Nanobody design against an Hpt domain-containing protein

Target, an Hpt domain-containing protein from the PVC group: MVLILLSLQVMNDIKTLIESAGDDRELAVDLLELFKEQAIEGIAALSDAVQKEDSKEAVHLAHKLVGSAIACGFIDLSQELRFIETECQREVPDDIEQRLQTVSQLLERGCNEMGRVLADEKLYEKGAYN

Starting nanobody, numbered sequentially along the chain: QVQLVESGGGLVQAGGSLRLSCAASGFTFDRYVMHWYRQAPGKEREWVAAITIRTDRTHYADSVKGRFTISRDNAKNTVYLQMNSLKPEDTAVYYCNVLILSYEDDPARYWGQGTQVTVSS

Co-folded model of the target and the binder:
Amino acid sequence: MVLILLSLQVMNDIKTLIESAGDDRELAVDLLELFKEQAIEGIAALSDAVQKEDSKEAVHLAHKLVGSAIACGFIDLSQELRFIETECQREVPDDIEQRLQTVSQLLERGCNEMGRVLADEKLYEKGAYN
Amino acid sequence: QVQLVESGGGLVQAGGSLRLSCAASGFTFDRYVMHWYRQAPGKEREWVAAITIRTDRTHYADSVKGRFTISRDNAKNTVYLQMNSLKPEDTAVYYCNVLILSYEDDPARYWGQGTQVTVSS
């Protein structure tokens, strides 16, 4: 049961990041680092909007973060951000602080996951997406 | 609003050269990676080259290495593709593209309208 449920977890799509890099490993590392830097800043801005109870700004910032997460293949992060975006269209959810912590954890986990694949020269050379 | 406008395409004989331009507006130019893609008739769009604007690092598809050079002019918010030793196989519509990741802009992948390059035998 548990192993089957773990196999159904949302997986990030490193193929999207690699395709954005034109199959260039160094550019893929550059894009990943740029995305990480921008996402950290964006999550901080989103948290600030939430603290100020500015739900319109929170929707706006979450929407933008969803876009960049999808573009870099951060699927589970994009889904959590989409949930925050959707809920904030009505009102900030009661568990928003827990969800923002989850967002930060998903970012860190995804960056580590993709970073490991990009650092493993044999996986990249075999085309991890072949 | 993000806009990318390609120019500089045309008809050239094999072995010739062209310089493409991509004028960018509506975002903070120096934070991004700018790309060139191309699409030949009946084929899927293929990546050609990229440049990191802030650090001026360049990347190329194997099929164009040594013949094409990507560069940028930050004062003009413009990226260039110098194409030398052109072959009939380089015939395509060339597109510039930016992946905007900054939360301060409108994050997405944006495409220009393209410029036709035709290389005759």
């Amino acid at each position: 049961m548990v192993l089957i449920l773990l196999s159904l977890q949302v997986m990030n799509d490193i193929k999207t990041l690699i395709e954005s890099a034109g199959d260039d490993r160094e550019l893929a590392v550059d894009l990943l680092e740029l995305f990480k830097e921008q996402a950290i800043e964006g999550i901080a801005a989103l948290s600030d909007a939430v603290q100020k109870e500015d739900s319109k700004e929170a929707v706006h910032l979450a929407h933008k973060l969803v876009g960049s997460a999808i573009a870099c293949g951060f699927i589970d992060l994009s889904q959590e951000l989409r949930f925050i975006e959707t809920e904030c269209q009505r009102e900030v959810p009661d568990d928003i602080e827990q969800r923002l912590q989850t967002v930060s954890q998903l970012l860190e986990r995804g960056c580590n996951e993709m970073g490991r694949v990009l650092a493993d020269e044999k996986l990249y050379e075999k085309g991890a997406y072949n | 609003q993000v806009q990318l406008v390609e120019s500089g395409g045309g008809l050239v004989q094999a072995g010739g050269s062209l310089r493409l331009s991509c004028a960018a507006s509506g975002f903070t130019f120096d934070r991004y990676v700018m790309h060139w893609y191309r699409q030949a008739p009946g084929k899927e769009r293929e990546w050609v080259a990229a440049i990191t604007i802030r650090t001026d690092r360049t990347h190329y598809a194997d099929s164009v290495k040594g013949r094409f050079t990507i560069s940028r002019d930050n004062a003009k918010n413009t990226v260039y593709l110098q194409m030398n030793s052109l072959k009939p196989e380089d015939t395509a519509v060339y597109y510039c593209n930016v992946l905007i990741l900054s939360y301060e802009d409108d994050p997405a992948r944006y495409w220009g309208q393209g410029t036709q390059v035709t290389v005759s035998s």

Every structure and binding outcome described here is a computational prediction, not a measurement.

Round 1. The edit is T55I in the nanobody's CDR2, where Thr55 has no consistent contact with the target. Predicted affinity rises. Ile55 packs against target Asp30, probably because the larger side chain reaches a surface that threonine cannot. Nanobody Thr52 and Arg54 also gain contact with target Leu34. The variant becomes the template, the best design so far and the basis for further edits.

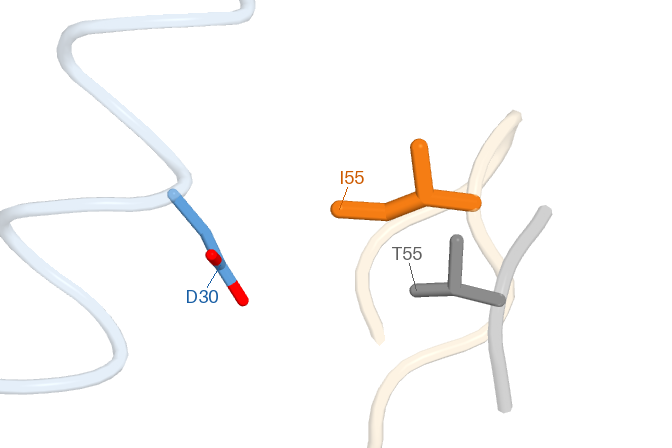
T55I beside target Asp30, with the old side chain gray, the new one orange and target residues blue. In every panel, a dashed line is a polar contact in that particular model; the text follows the consensus of the predictions, so the two can differ.

Round 2. R57G in CDR2 is paired with L99I in CDR3. Arg57 forms a salt bridge with target Asp30, and Leu99 rests against target Leu31. The pair is predicted to be strongly deleterious. The variant cannot be placed reliably on the target. Glycine removes the salt bridge and loosens the backbone, a plausible cause, although the branching of Ile99 may also matter. The template stays.

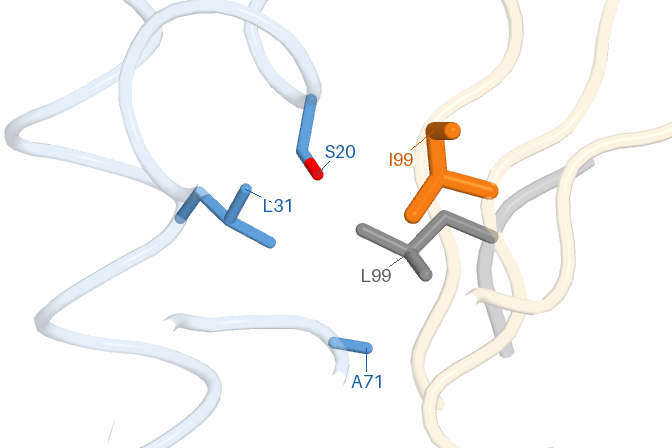
L99I with target Ser20, Leu31 and Ala71.

Round 3. P107K replaces a CDR3 proline that lies against target Lys64, Gly67 and Ser68. The edit is predicted to be neutral. Lys107 finds no lasting partner, and nanobody Tyr103 loses its packing on target Glu41. The proline's contacts therefore seem to contribute little. The edit is not kept.

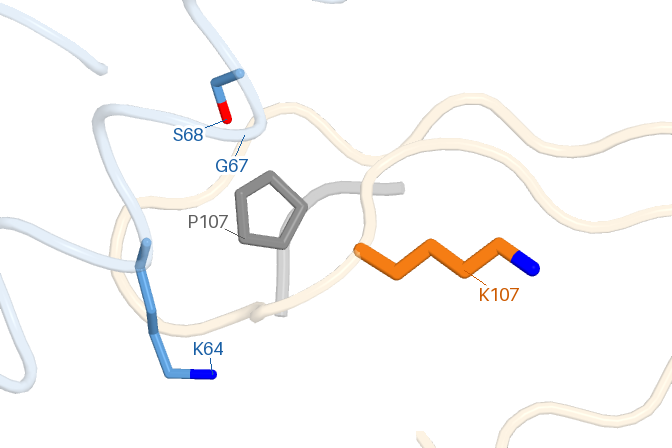
P107K with target Lys64, Gly67 and Ser68.

Round 4. The edits are R57F and L101M. Arg57 pairs with target Asp30, while Leu101 in CDR3 packs against target Leu31, Leu34 and Phe35 and hydrogen bonds to Gln38 through the backbone. Together they are expected to reduce affinity sharply. No dependable binding mode emerges. Phenylalanine offers the aspartate no polar partner, and flexible methionine may fit the hydrophobic patch less well, but the two effects cannot be separated. Both are dropped.

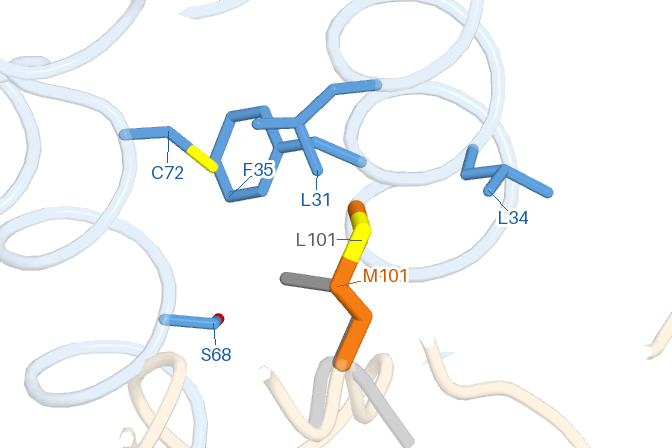
L101M, with the variant laid onto the template's pose, and target Leu31, Leu34, Phe35, Ser68 and Cys72.

Round 5. D105T and P107T both fall in CDR3. Asp105 only grazes target Lys64, and Pro107 contacts target Lys64, Gly67 and Ser68. Predicted affinity is essentially unchanged. Thr105 remains peripheral, and Thr107 holds on to Gly67 and Ser68. Elsewhere, nanobody Thr52 gains a hydrogen bond to target Asp30, while nanobody Arg31 loses its salt bridge to target Glu37. This part of the loop appears tolerant, or gains and losses cancel. The template stays.

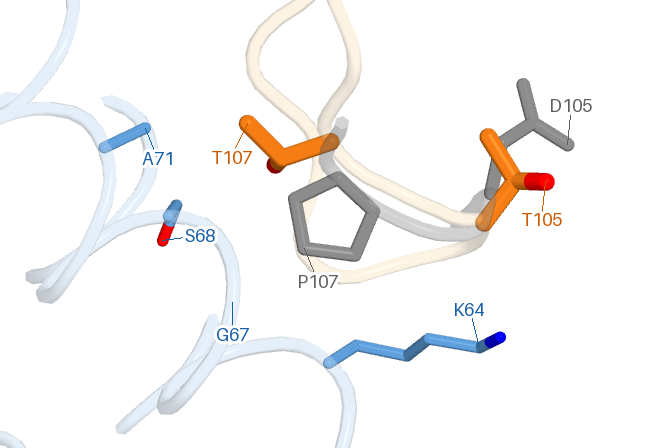
P107T and D105T with target Lys64, Gly67, Ser68 and Ala71.

Round 6. L99R and Y103I alter two CDR3 residues. Leu99 touches target Leu31, and Tyr103 spreads across target Gln38, Glu41, Gly42, Ala45 and Leu61. The edits are predicted to destabilize the complex severely. The modelled placement becomes unreliable. Putting a charge against a leucine could be costly, as could replacing a broad ring with a shorter side chain. Neither edit is retained.

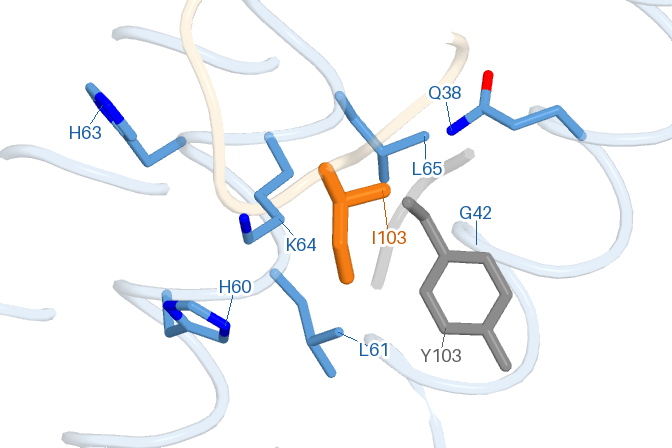
Y103I, with the variant laid onto the template's pose, and target Gln38, Gly42, His60, Leu61, His63, Lys64 and Leu65.

Round 7. R31Y in CDR1 is combined with P107T. Arg31 forms salt bridges with target Glu37 and Glu41 and touches Gln38, while Pro107 sits against target Lys64, Gly67 and Ser68. The combination is predicted to be beneficial. Tyr31 lies along target Leu34, Glu37, Gln38 and Glu41, hydrogen bonding to the last, and Thr107 contacts target Gly67 and Ser68. Nanobody Arg54 picks up a salt bridge to Glu41. The ring's wider packing may outweigh the lost charge, and position 107 has seemed tolerant, but neither edit is tested alone. Both enter the template.

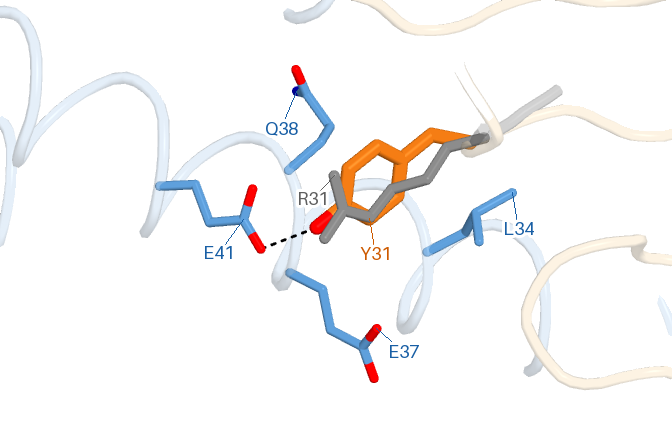
R31Y with target Leu34, Glu37, Gln38 and Glu41.

Round 8. The edits are R57V and Y103D. Arg57 makes its salt bridge with target Asp30, and Tyr103 packs on target Gln38, Glu41, Gly42 and Leu65, with a hydrogen bond to Glu41. Predicted affinity falls steeply. Val57 still touches Asp30 but cannot pair with its charge, and Asp103 makes no sustained contact. A short acidic side chain probably suits neither the nearby glutamate nor the leucine, though either edit could drive the loss. The template stays.

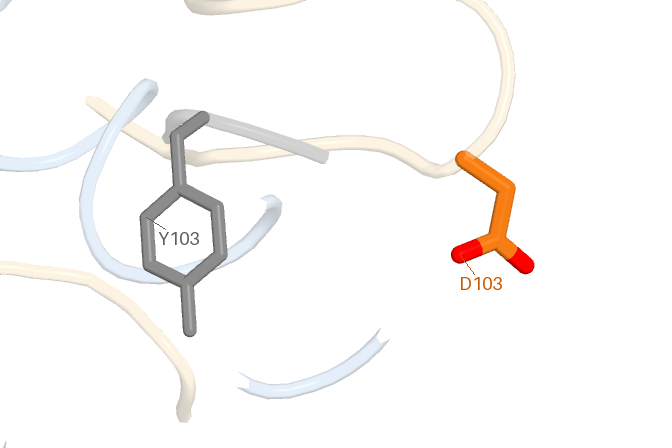
Y103D, with the template laid onto the variant's pose and no target residues drawn.

Round 9. T52I changes a CDR2 threonine that just brushes target Leu27 and Asp30. The edit is expected to enhance affinity. Ile52 packs against both residues and also reaches target Leu34. Swapping a hydroxyl for a larger hydrocarbon group likely fills the space between the two leucines, evidently enough to offset the loss of the salt bridge from nanobody Arg54 to target Glu41. Ile52 joins the template.

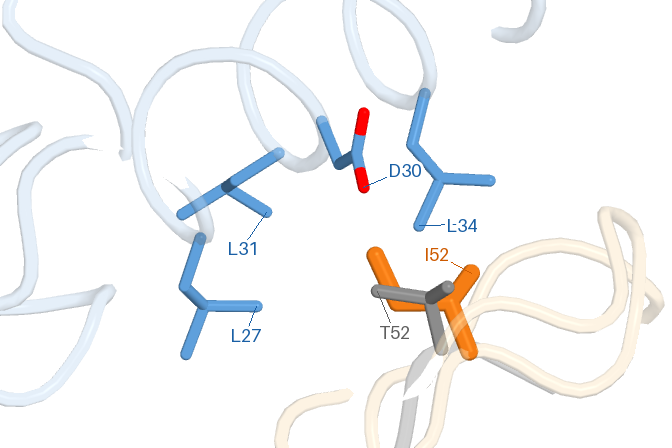
T52I with target Leu27, Asp30, Leu31 and Leu34.

Round 10. The edit is L101Y, at a leucine now contacting target Leu34, Phe35, Gln38 and Cys72. A large drop in affinity is predicted. Tyr101 leaves those partners and packs on target Ala71 instead, while nanobody Tyr31 loses its hold on target Leu34, Glu37 and Glu41. The site seems shaped for leucine, so a bulky ring with a polar tip may disturb the surrounding interface. Leu101 is retained.

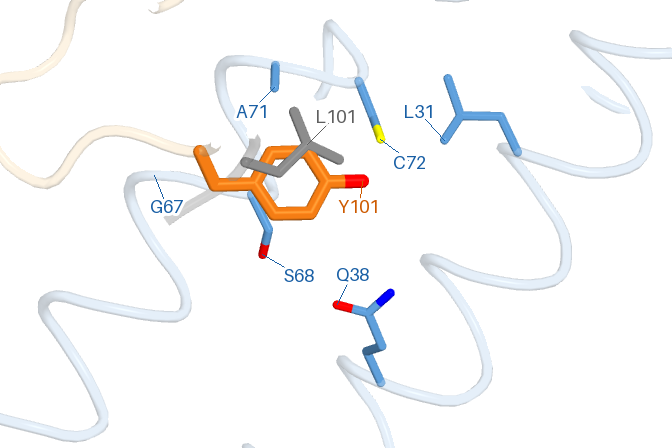
L101Y, with the template laid onto the variant's pose, and target Leu31, Gln38, Gly67, Ser68, Ala71 and Cys72.

Round 11. L99I is paired with Y103M. Leu99 contacts target Leu31, and Tyr103 covers target Gln38, Glu41, Gly42, Leu61 and Leu65, hydrogen bonding to Glu41. The pair is predicted to be deleterious. Ile99 packs on target Ser20 instead of Leu31, and Met103 merely skims target Lys64. Methionine lacks both the flat ring and the hydroxyl, which may explain the decline, although Ile99 could share in it. The template stays.

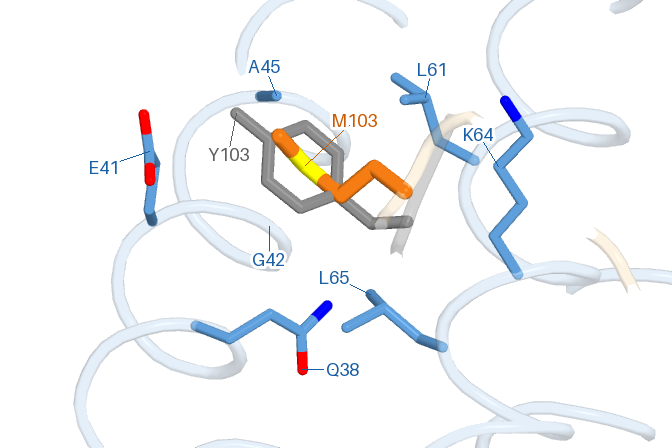
Y103M with target Gln38, Glu41, Gly42, Ala45, Leu61, Lys64 and Leu65.

Round 12. Y31H and V33R are both in CDR1. Tyr31 lies along target Leu34, Glu37, Gln38 and Glu41, and Val33 sits at the edge of contact with target Leu27, Leu31 and Leu34. Affinity is expected to fall substantially. The variant adopts no convincing position on the target. Arginine may be too large and charged for a spot facing three leucines, and histidine has less reach than tyrosine. Both edits are discarded.

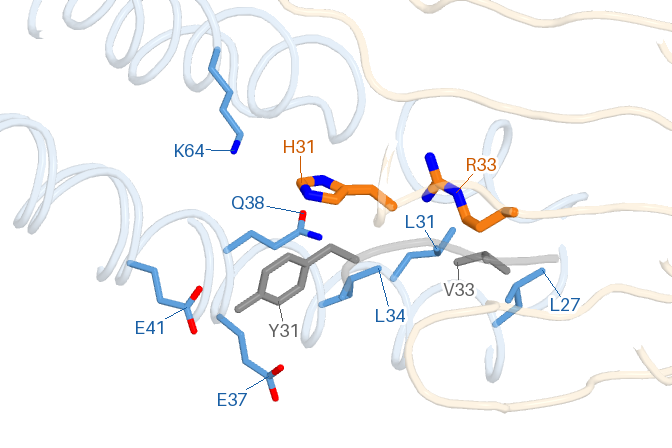
Y31H and V33R with target Leu27, Leu31, Leu34, Glu37, Gln38, Glu41 and Lys64.

Round 13. The edits are Y31N and L101R. Tyr31 packs along the target helix from Leu34 to Glu41, and Leu101 meets target Leu34, Phe35, Gln38 and Cys72. The complex is predicted to be greatly destabilized. The nanobody shifts, leaving Asn31 in faint contact with target Gln38 and Ser68 and placing Arg101 on target Ile70. Nanobody Trp47 and Ala50 lose target Leu27. A charge aimed at the hydrophobic patch, the loss of the ring, or both may cause the move. The template stays.

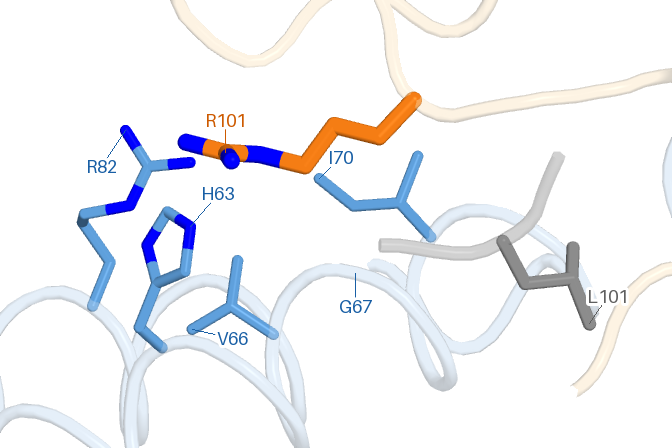
L101R, with the template laid onto the variant's pose, and target His63, Val66, Gly67, Ile70 and Arg82.

Round 14. I52P is combined with L101F. Ile52 packs on target Leu27, Asp30 and Leu34, and Leu101 on target Leu34, Phe35, Gln38 and Cys72. These edits are predicted to be highly deleterious. Pro52 makes only marginal contact. Phe101 touches target Leu31, Leu34, Ser68 and Cys72, but nanobody Tyr103 loses target Gln38 and Gly42. Proline may leave a gap or strain CDR2, while the larger ring may displace CDR3. Neither is carried forward.

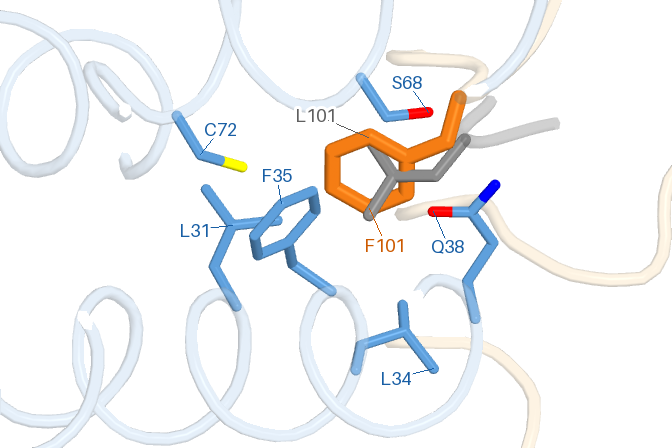
L101F with target Leu31, Leu34, Phe35, Gln38, Ser68 and Cys72.

Round 15. R57H replaces the arginine that packs and forms a salt bridge with target Asp30. The predicted effect is neutral. His57 keeps the packing and makes a hydrogen bond to Asp30. This suggests that a hydrogen bond donor can stand in for a full positive charge here. The template keeps Arg57.

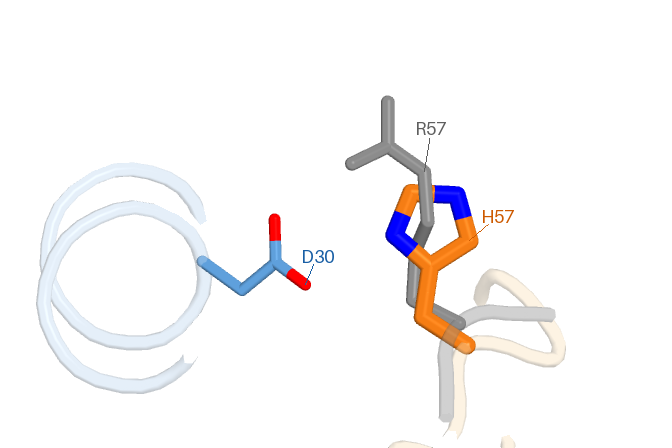
R57H with target Asp30.

Round 16. The edit is H59L in CDR2, where His59 rests on target Glu26 and Leu27 and hydrogen bonds to Asp30. Predicted affinity falls sharply. No reliable complex is modelled. Leucine cannot make that hydrogen bond and probably leaves the acidic surface without a suitable partner. His59 stays.

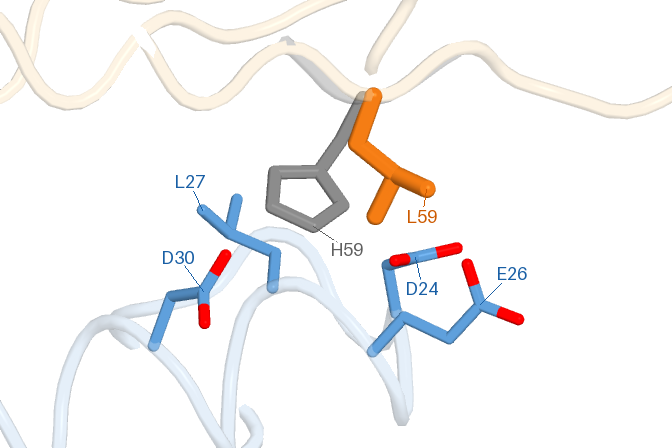
H59L, with the variant laid onto the template's pose, and target Asp24, Glu26, Leu27 and Asp30.

The best design is the template from round 9, carrying R31Y, T52I, T55I and P107T. It is predicted to bind far better than the starting nanobody, with a confidently modelled interface.

Final nanobody: QVQLVESGGGLVQAGGSLRLSCAASGFTFDYYVMHWYRQAPGKEREWVAAIIIRIDRTHYADSVKGRFTISRDNAKNTVYLQMNSLKPEDTAVYYCNVLILSYEDDTARYWGQGTQVTVSS

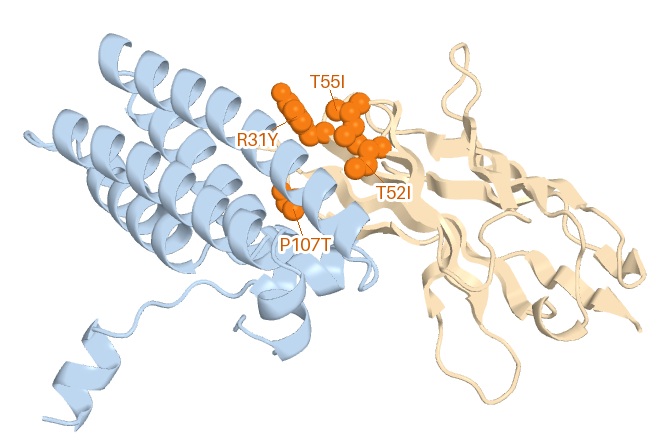
The whole final complex, with the target pale blue, the nanobody pale orange and side chains that differ from the start as orange spheres.

For this target, the predictions favor close hydrophobic packing on Leu27, Leu31, Leu34 and Phe35, bordered by polar partners for its acidic residues. On the nanobody, that means isoleucine at 52, leucine at 101 and probably leucine at 99, with Ile55 adding packing against target Asp30. The same aspartate favors hydrogen bond donors, namely histidine at nanobody position 59 and arginine or histidine at 57. Tyrosines at nanobody positions 31 and 103 appear well suited to packing around target Gln38 while hydrogen bonding to Glu41, though they are only ever edited alongside other positions. Positions 105 and 107 look tolerant.

The clearest edits to avoid are tyrosine at 101 and leucine at 59. With less certainty, since they come from paired edits, the predictions also disfavor arginine at 33, 99 or 101, other replacements for Leu101, proline at 52, nonpolar residues or glycine at 57, and smaller side chains at 31 and 103.